# Editing a nanobody against a Streptomyces STAS domain protein

Target, a STAS domain-containing protein from Streptomyces zhihengii: MCEQTVPKAQDTMALAGFPLPQEPVLDAYTEHGVQVLILYGDADHTHRTTLEAAFTAAWATGRRLVVDVTQLTYADETLHGLLLTTRTHTRLVLSGTLPPVLRDRIDIAGTERFLPTAPSITAAITLIRDMP

Starting binder, a nanobody (VHH): QVQLQESGGGLVQAGGSLRLSCAASGRTFSDYIAGWFRQAPGKEREFVATVFPKSGRTVYADFVKGRFTLSRDNAKNMVYLQMNSLKPEDTAVYYCGARDIRRSSSTDPSGVYWGQGTQVTVSS

This is the structural model for those sequences.
């Protein structure tokens, strides 16, 4: 008795758009004095070096940080830990709908109060600029 | 809605060069990840190169680094792929693609647009 498995998420992403299978960072830029980091696909331990470099570069700007998670399909404790570490260096807001796995990690760890969210990059920029 | 038209394909001998162009209409590339993909007969469409709309950062597939250069001209609403040192393995239909950076999900195909393709043939 064999079950046909569904295609892996990365296969689906390759068919849907511009997959960067070895690149979990889609873009990084400054808008209205806020640093924006757009994540993509699998933000996990297999991409630790790339993720660490991107977050380090982001907080090195000295600007507050919006991290867009809308385009993530997976995340593990690597991303969750980087978010918490980054928050000790600068103000941080998550933009977009949290992928279920990241939301679950935040809920289980009880870290929601450290990782405020907004529904879009524009909303996140407004929110973060108004923070004390 | 963005509409994309590729040009510049053709037949070239190995070691030669071609420059592919992609013109956008309807909307500008300034809000899109833009780039090139290719598909050889019997193979899956594969990533070649992209440029990001805000940072201007370029990303290349490992097999084409050093030989191809992607550039963007926002004023003319154009994206170019300069292909040098072409090999017979580069023979494929080359597609310009654009992905709306503001779409909410990486699995949502509604923000992805493709051109009709341009044939590149590299002879030995």
């Amino acid at each position: 008795m064999c079950e046909q498995t569904v295609p892996k998420a990365q296969d689906t992403m390759a068919l849907a758009g511009f997959p960067l299978p070895q690149e979990p960072v889609l873009d990084a830029y400054t808008e209205h004095g806020v640093q924006v980091l757009i994540l993509y696909g699998d933000a996990d331990h297999t991409h630790r070096t790339t993720l660490e470099a991107a977050f380090t570069a982001a907080w090195a700007t000295g600007r507050r940080l919006v991290v867009d998670v809308t385009q993530l399909t997976y995340a593990d404790e690597t991303l969750h830990g980087l978010l918490l570490t980054t928050r000790t260096h600068t103000r941080l807001v998550l933009s977009g709908t949290l992928p279920p796995v990241l939301r679950d990690r935040i809920d289980i760890a009880g870290t929601e109060r450290f990782l405020p969210t907004a529904p879009s990059i524009t909303a996140a920029i407004t929110l973060i600029r108004d923070m004390p | 809605q963005v509409q994309l038209q590729e040009s510049g394909g053709g037949l070239v001998q190995a070691g030669g060069s071609l420059r592919l162009s992609c013109a956008a209409s309807g909307r500008t590339f300034s809000d899109y990840i833009a780039g090139w993909f290719r598909q050889a007969p019997g193979k899956e469409r594969e990533f070649v190169a992209t440029v990001f709309p805000k940072s201007g950062r370029t990303v290349y597939a490992d097999f084409v680094k050093g030989r191809f250069t992607l550039s963007r001209d926002n004023a003319k609403n154009m994206v170019y792929l300069q292909m040098n040192s072409l090999k017979p393995e580069d023979t494929a239909v080359y597609y310009c693609g654009a992905r709306d950076i503001r779409r909410s999900s990486s699995t949502d195909p509604s923000g992805v647009y493709w051109g009709q393709g341009t044939q590149v043939t590299v002879s030995s």

The site on the target combines strand residues L26, D27, A28 and Y29 with loop residues T5, A16 through P21, Y40, G41, Q71 and T73. It offers nonpolar side chains, such as F18, L20 and L26, alongside polar ones, such as D27 and Q71. Numbering runs sequentially along each chain and follows no antibody scheme.

Every structure and every effect on binding described here is predicted by computation, not measured. Each round makes one edit to the parent sequence, meaning the best binder so far. The first parent is the starting nanobody, which has no reliably predicted position on the target.

## Across the CDR loops

Round 1. What happens to affinity for the target when K54R is introduced into the binder's CDR2?

Result: Predicted affinity holds steady. Arginine keeps lysine's positive charge and offers more hydrogen bond donors, but neither version settles into a dependable pose. The parent sequence keeps K54.

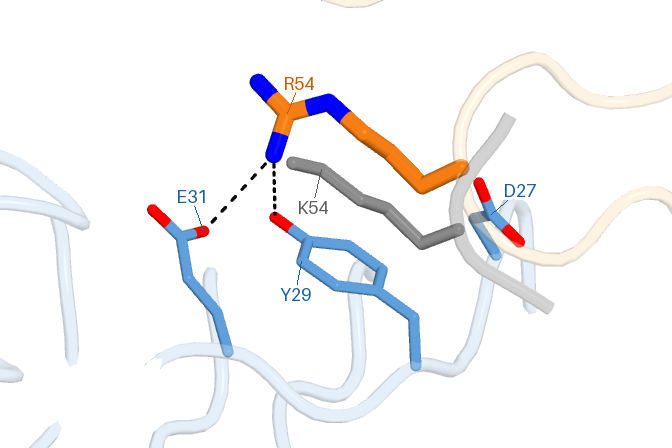
K54R beside target D27, Y29 and E31, with the old side chain in gray, the new one in orange and target residues in blue. The close-ups each come from a single predicted structure, whose polar contacts are dashed; the discussion ignores those that don't recur across predictions.

Round 2. Up, down or flat: how does F52L in CDR2 affect binding?

Result: Flat, by prediction. An aromatic ring gives way to a smaller, branched hydrophobic side chain, and the binder's placement stays uncertain. The edit is not carried forward.

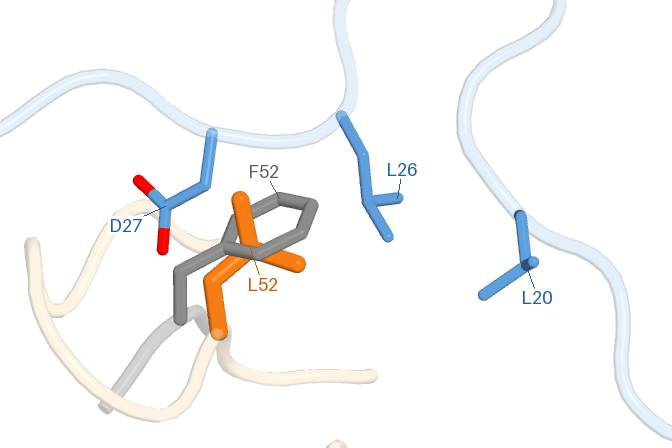
F52L with target L20, L26 and D27.

Round 3. If we swap in T107N in CDR3, does the binder hold onto the target any differently?

Result: Not really; the modelled hold is about the same. Asparagine, with a polar amide in place of threonine's hydroxyl and methyl, just grazes target A16. So light a touch appears to add little, and T107 stays.

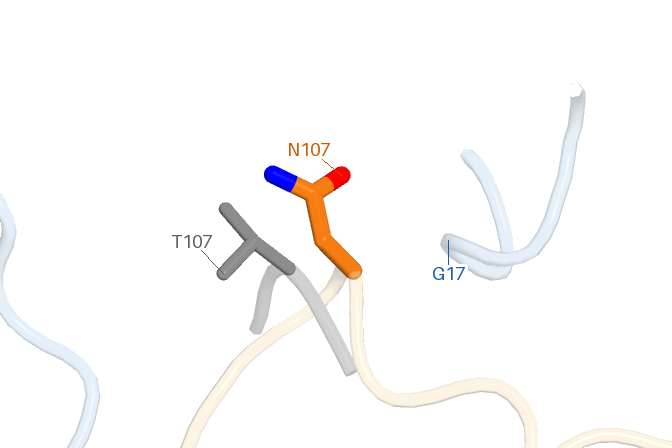
T107N near target G17, with the old binder laid onto the new pose.

Round 4. What happens to affinity when G35K is introduced into CDR1?

Result: Predicted affinity falls. A long, charged side chain appears where there was none and may crowd its neighbors, though without a trustworthy pose that remains a guess. G35 stays.

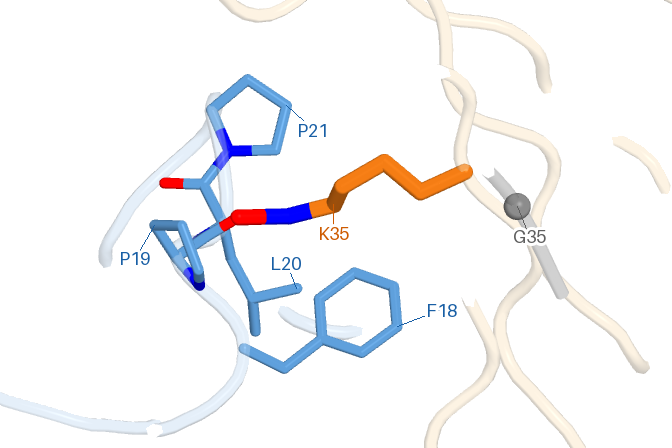
G35K with target F18, P19, L20 and P21.

Round 5. Does A34T in CDR1 send binding up, send it down or leave it flat?

Result: Computed binding is flat. Threonine adds a hydroxyl and some bulk, yet the binder still finds no definite place on the target. The parent sequence keeps A34.

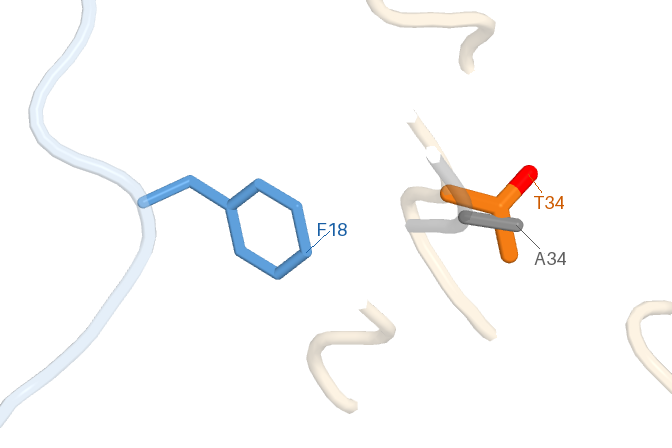
A34T with target F18.

Round 6. With G97Y at the start of CDR3, does the binder hold on any differently?

Result: Yes, it is predicted to lose hold. A large aromatic ring may be hard to fit where glycine sits at the base of the loop, but there are no reliable contacts to confirm this. G97 stays.

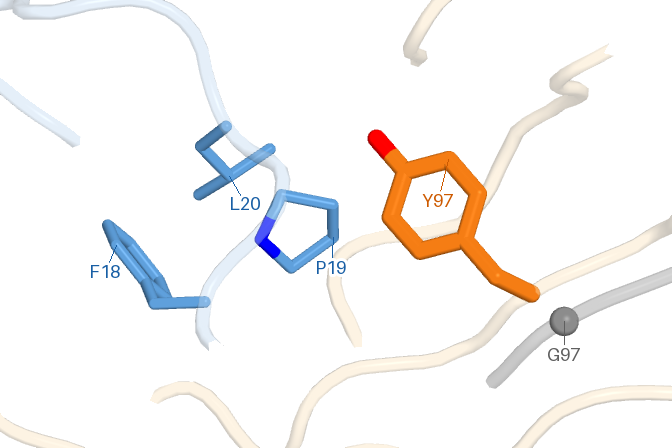
G97Y with target F18, P19 and L20.

Round 7. What does A34G in CDR1 do to affinity?

Result: Modelled affinity holds steady. Removing alanine's methyl group leaves the pose unresolved, just as enlarging the side chain does. Neither change seems to matter in this parent, which keeps A34.

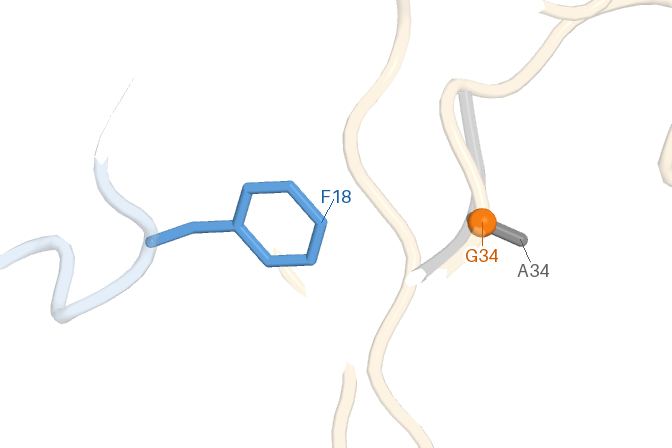
A34G with target F18.

Round 8. Up, down or flat: how does binding respond to R57T in CDR2?

Result: Down, in the prediction. A long, positive side chain becomes short, neutral and branched. Neither version is placed with confidence, so contacts cannot explain the loss. R57 stays.

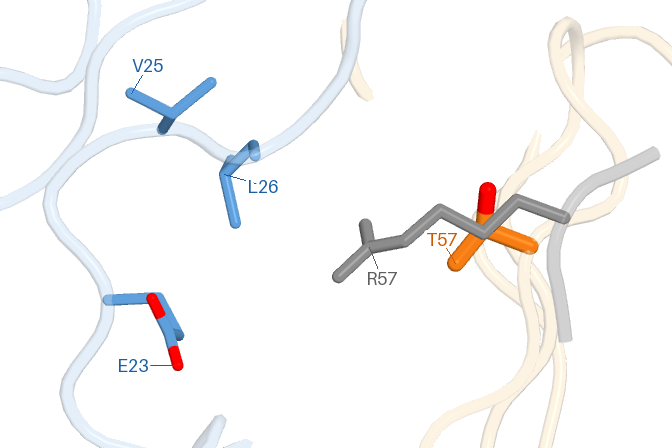
R57T with target E23, V25 and L26.

## Along CDR3

Round 9. If we swap in T107S, does the binder's hold change?

Result: Not really; it is expected to be much as before. Serine keeps the hydroxyl and drops the methyl group, and no clear binding position emerges. The parent sequence is still the starting nanobody.

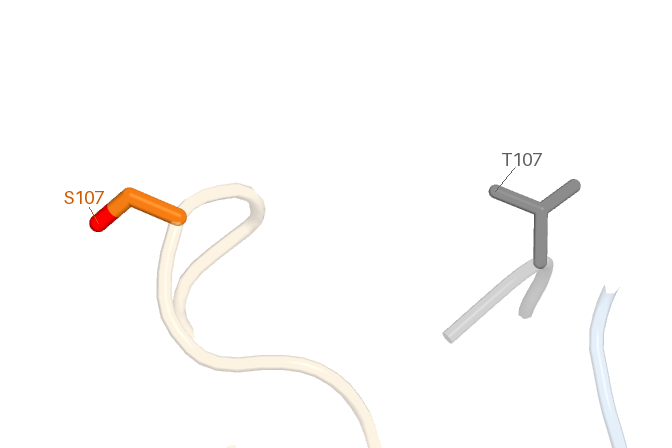
T107S, with the old binder laid onto the new pose and no target residue close enough to draw.

Round 10. What happens to affinity when S104V is introduced into the middle of CDR3?

Result: Predicted affinity rises sharply. With serine the binder has no settled pose. With valine it has one, in which V104 nestles against target L20, L26 and Y40 while its backbone forms a hydrogen bond with target Q71.

The leucines and the tyrosine ring make a largely nonpolar patch. Valine can cover it without burying a hydroxyl that would otherwise interact with water, which plausibly gives the loop an anchor. S104V joins the parent sequence.

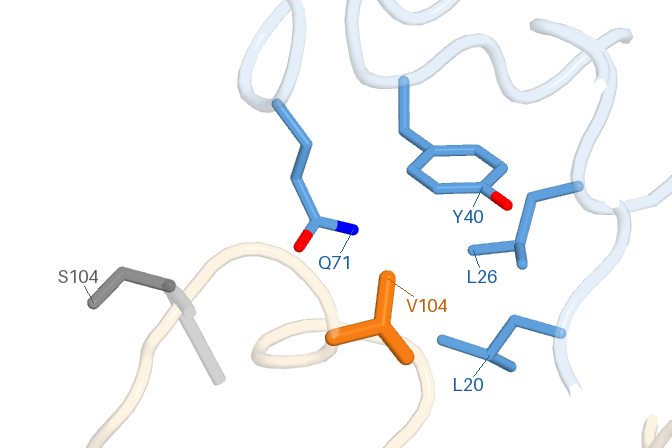
S104V with target L20, L26, Y40 and Q71, the old binder laid onto the new pose.

Round 11. Up, down or flat: where does V104Y take binding?

Result: Flat, as computed. Tyrosine keeps valine's contacts with target L20, L26, Y40 and Q71. It also lies against target F18 and forms hydrogen bonds to E23 and to the backbone of F18 and L20.

The pose shifts, however. Binder F47 moves from target P19 to P21, binder F52 leaves P21, and both F52 and binder T50 now meet target L20. Binder S105 loses the hydrogen bond from its backbone to target Q71. The gains and losses may simply cancel, and V104 stays.

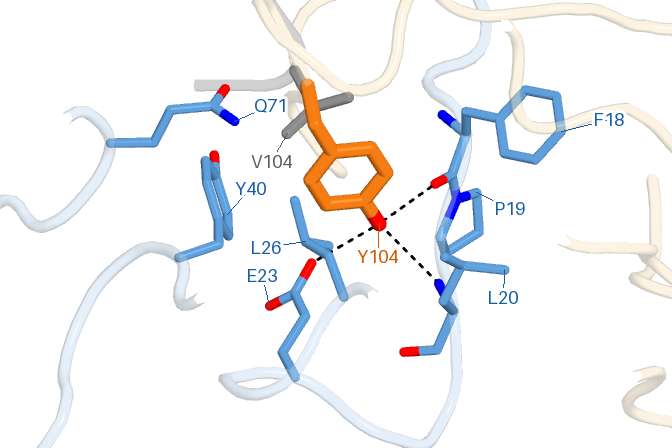
V104Y with target F18, L20, E23, L26, Y40 and Q71.

Round 12. Does the binder grip the target any differently with A98V at the base of CDR3?

Result: Not really; the predicted grip is about the same. Alanine and valine both only brush target F18, so the added bulk seems to find no useful surface. Binder F52 loses its contact with target P21 at no evident cost. A98 stays.

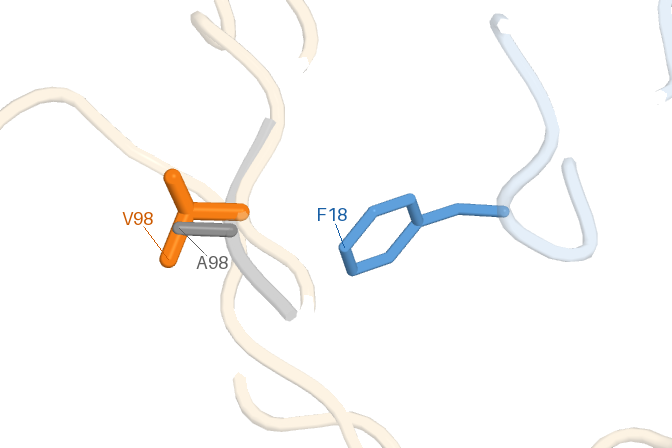
A98V with target F18.

Round 13. What becomes of affinity when I101V is introduced?

Result: Predicted affinity falls steeply. In the parent sequence, I101 rests against target L26 and D27, and its backbone forms a hydrogen bond with target Q71. Valine is only one carbon smaller, yet the binder can no longer be placed reliably.

Isoleucine's extra reach may let this residue touch the strand while its backbone stays next to Q71. It also shares target L26 with binder V104, so the two may act as one hydrophobic cluster. I101 stays.

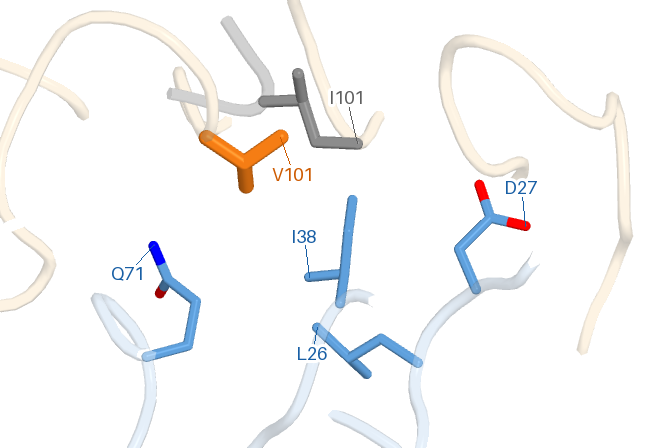
I101V with target L26, D27, I38 and Q71.

Round 14. Is binding up, down or flat with R102Q?

Result: Down, according to the prediction. Arginine makes only glancing contact with target Q71, whereas the neutral glutamine lies against target I121 in a shifted pose. Binder F47 comes away from target P19, and binder S105 loses its hydrogen bonds with target Q71.

The new contact apparently fails to repay those losses, suggesting that a residue with little direct contact can still help set the pose. R102 stays.

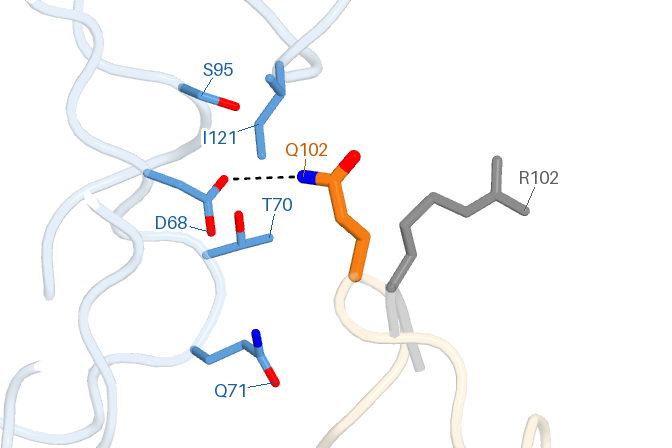
R102Q with target D68, T70, Q71, S95 and I121.

## CDR2 and the target strand around D27

Round 15. If we swap in R57L, does the binder hold on any differently?

Result: Not really; the computed hold is much the same. Arginine's hydrogen bond to the backbone of target L26 disappears, and leucine merely skims target P21. The backbone of binder K54 also loses its bond to target D27. These bonds seem dispensable here, perhaps because water can replace them. The parent sequence keeps R57.

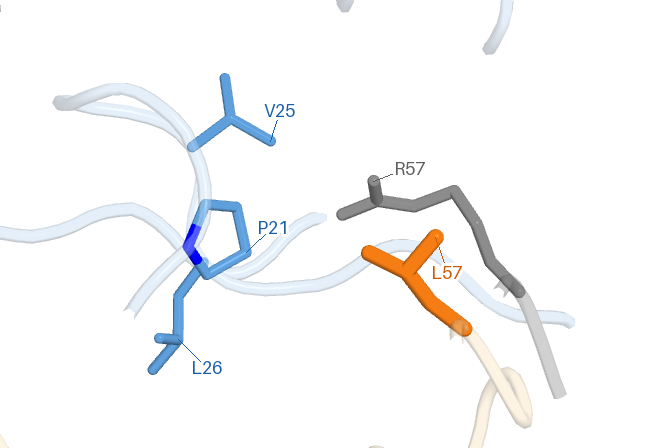
R57L with target P21, V25 and L26.

Round 16. What happens to affinity when the binder carries S55A?

Result: Modelled affinity drops a long way. S55 forms a hydrogen bond with target D27, and a small hydroxyl is a good partner for that acidic residue. Alanine lacks the hydroxyl, and the binder no longer has a dependable pose. This bond probably helps fix CDR2 against the strand. S55 stays.

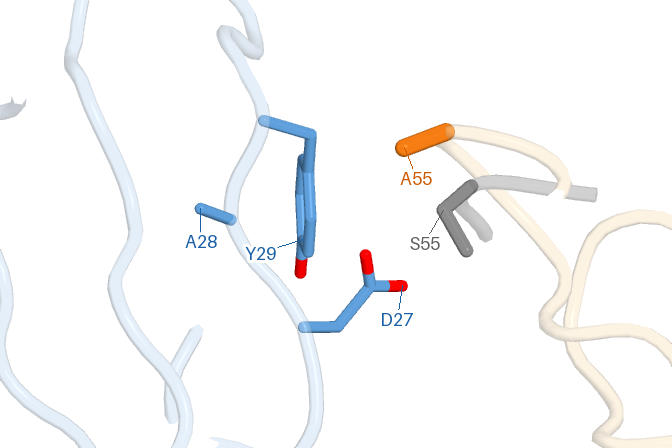
S55A with target D27, A28 and Y29.

Round 17. Up, down or flat: how does F52L affect binding in the current parent sequence?

Result: Up, by prediction. Phenylalanine contacts target P21, L26 and D27, while leucine keeps P21 and D27 and lets go of L26. Binder I101 also loses contact with D27. In exchange, the backbone of binder S55 gains a hydrogen bond to target D27, and binder R99 gains one to the backbone of target F18.

The smaller side chain may allow the surrounding loops to settle into better hydrogen bonding positions. The same edit makes no appreciable difference in round 2, so its benefit appears to depend on V104, presumably because the binder must first be anchored. F52L joins the parent sequence.

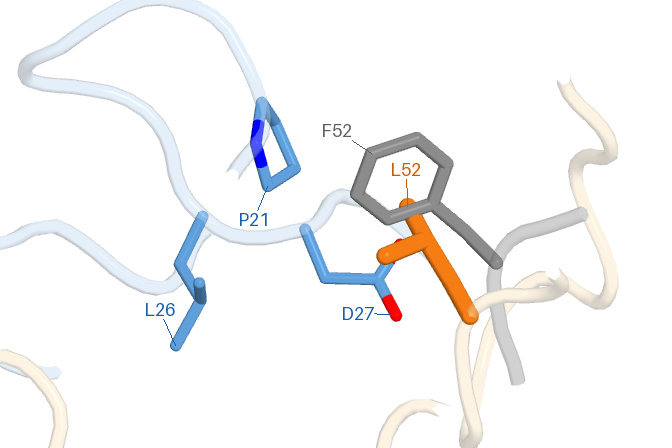
F52L with target P21, L26 and D27.

Round 18. If we swap in L52I, does the binder hold onto the target any differently?

Result: Yes, it is predicted to lose much of its hold. Isoleucine still touches target D27 but trades P21 for L26. Binder R57 gains a hydrogen bond to the backbone of target L26, while binder R99 loses its bond to the backbone of target F18.

Isoleucine matches leucine in size but branches closer to the backbone, so shape is the likely cause. The contacts do not fully explain so large a drop, since phenylalanine also touches L26 and goes without the R99 bond. L52 stays.

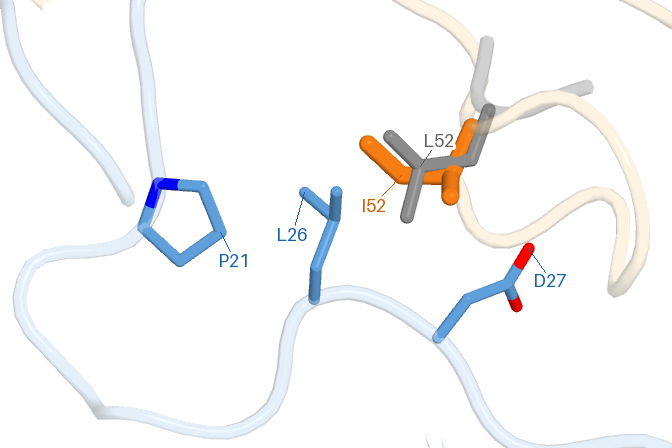
L52I with target P21, L26 and D27.

## The interface as a whole

The best design carries S104V and F52L. It is predicted to bind far better than the starting nanobody, with moderate confidence in the modelled interface.

Final binder: QVQLQESGGGLVQAGGSLRLSCAASGRTFSDYIAGWFRQAPGKEREFVATVLPKSGRTVYADFVKGRFTLSRDNAKNMVYLQMNSLKPEDTAVYYCGARDIRRVSSTDPSGVYWGQGTQVTVSS

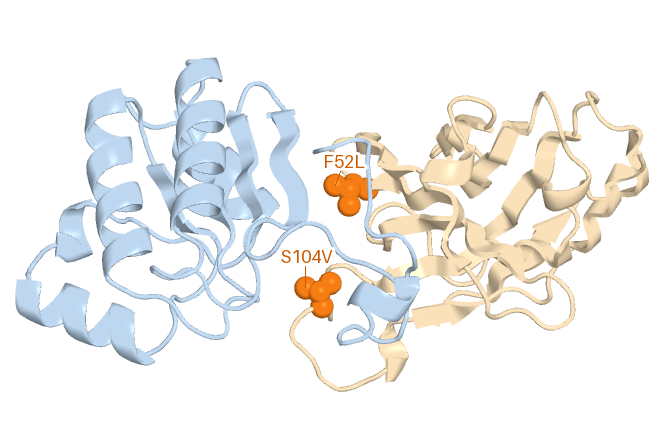
The final complex, with the target in pale blue, the binder in pale orange and the side chains changed by F52L and S104V as orange spheres.

The predictions favor a hydrophobic CDR3 anchor on target L20, L26 and Y40. At binder position 104, valine does far better than serine, and tyrosine does about as well as valine. Position 101 favors the full length of isoleucine. Around this anchor, binder I101, R103, V104 and S105 form hydrogen bonds with target Q71, mostly through their backbones.

In CDR2, the predictions favor serine's hydroxyl at position 55, facing target D27, and leucine at position 52 once V104 is present. Target F18 is surrounded by binder I33, F37, T50, R99 and W114, while binder F37 and F47 cover target P19. Framework residues therefore share this largely nonpolar surface, although no round tests these positions.

The edits to avoid most, by prediction, are subtle ones: shortening I101, removing the hydroxyl of S55 and moving the branch of L52. R102Q also weakens predicted binding, as do G35K, G97Y and R57T in the starting nanobody. Overall, the predictions favor closely fitted nonpolar side chains that preserve the hydrogen bonding from S55 to target D27 and from CDR3 to target Q71.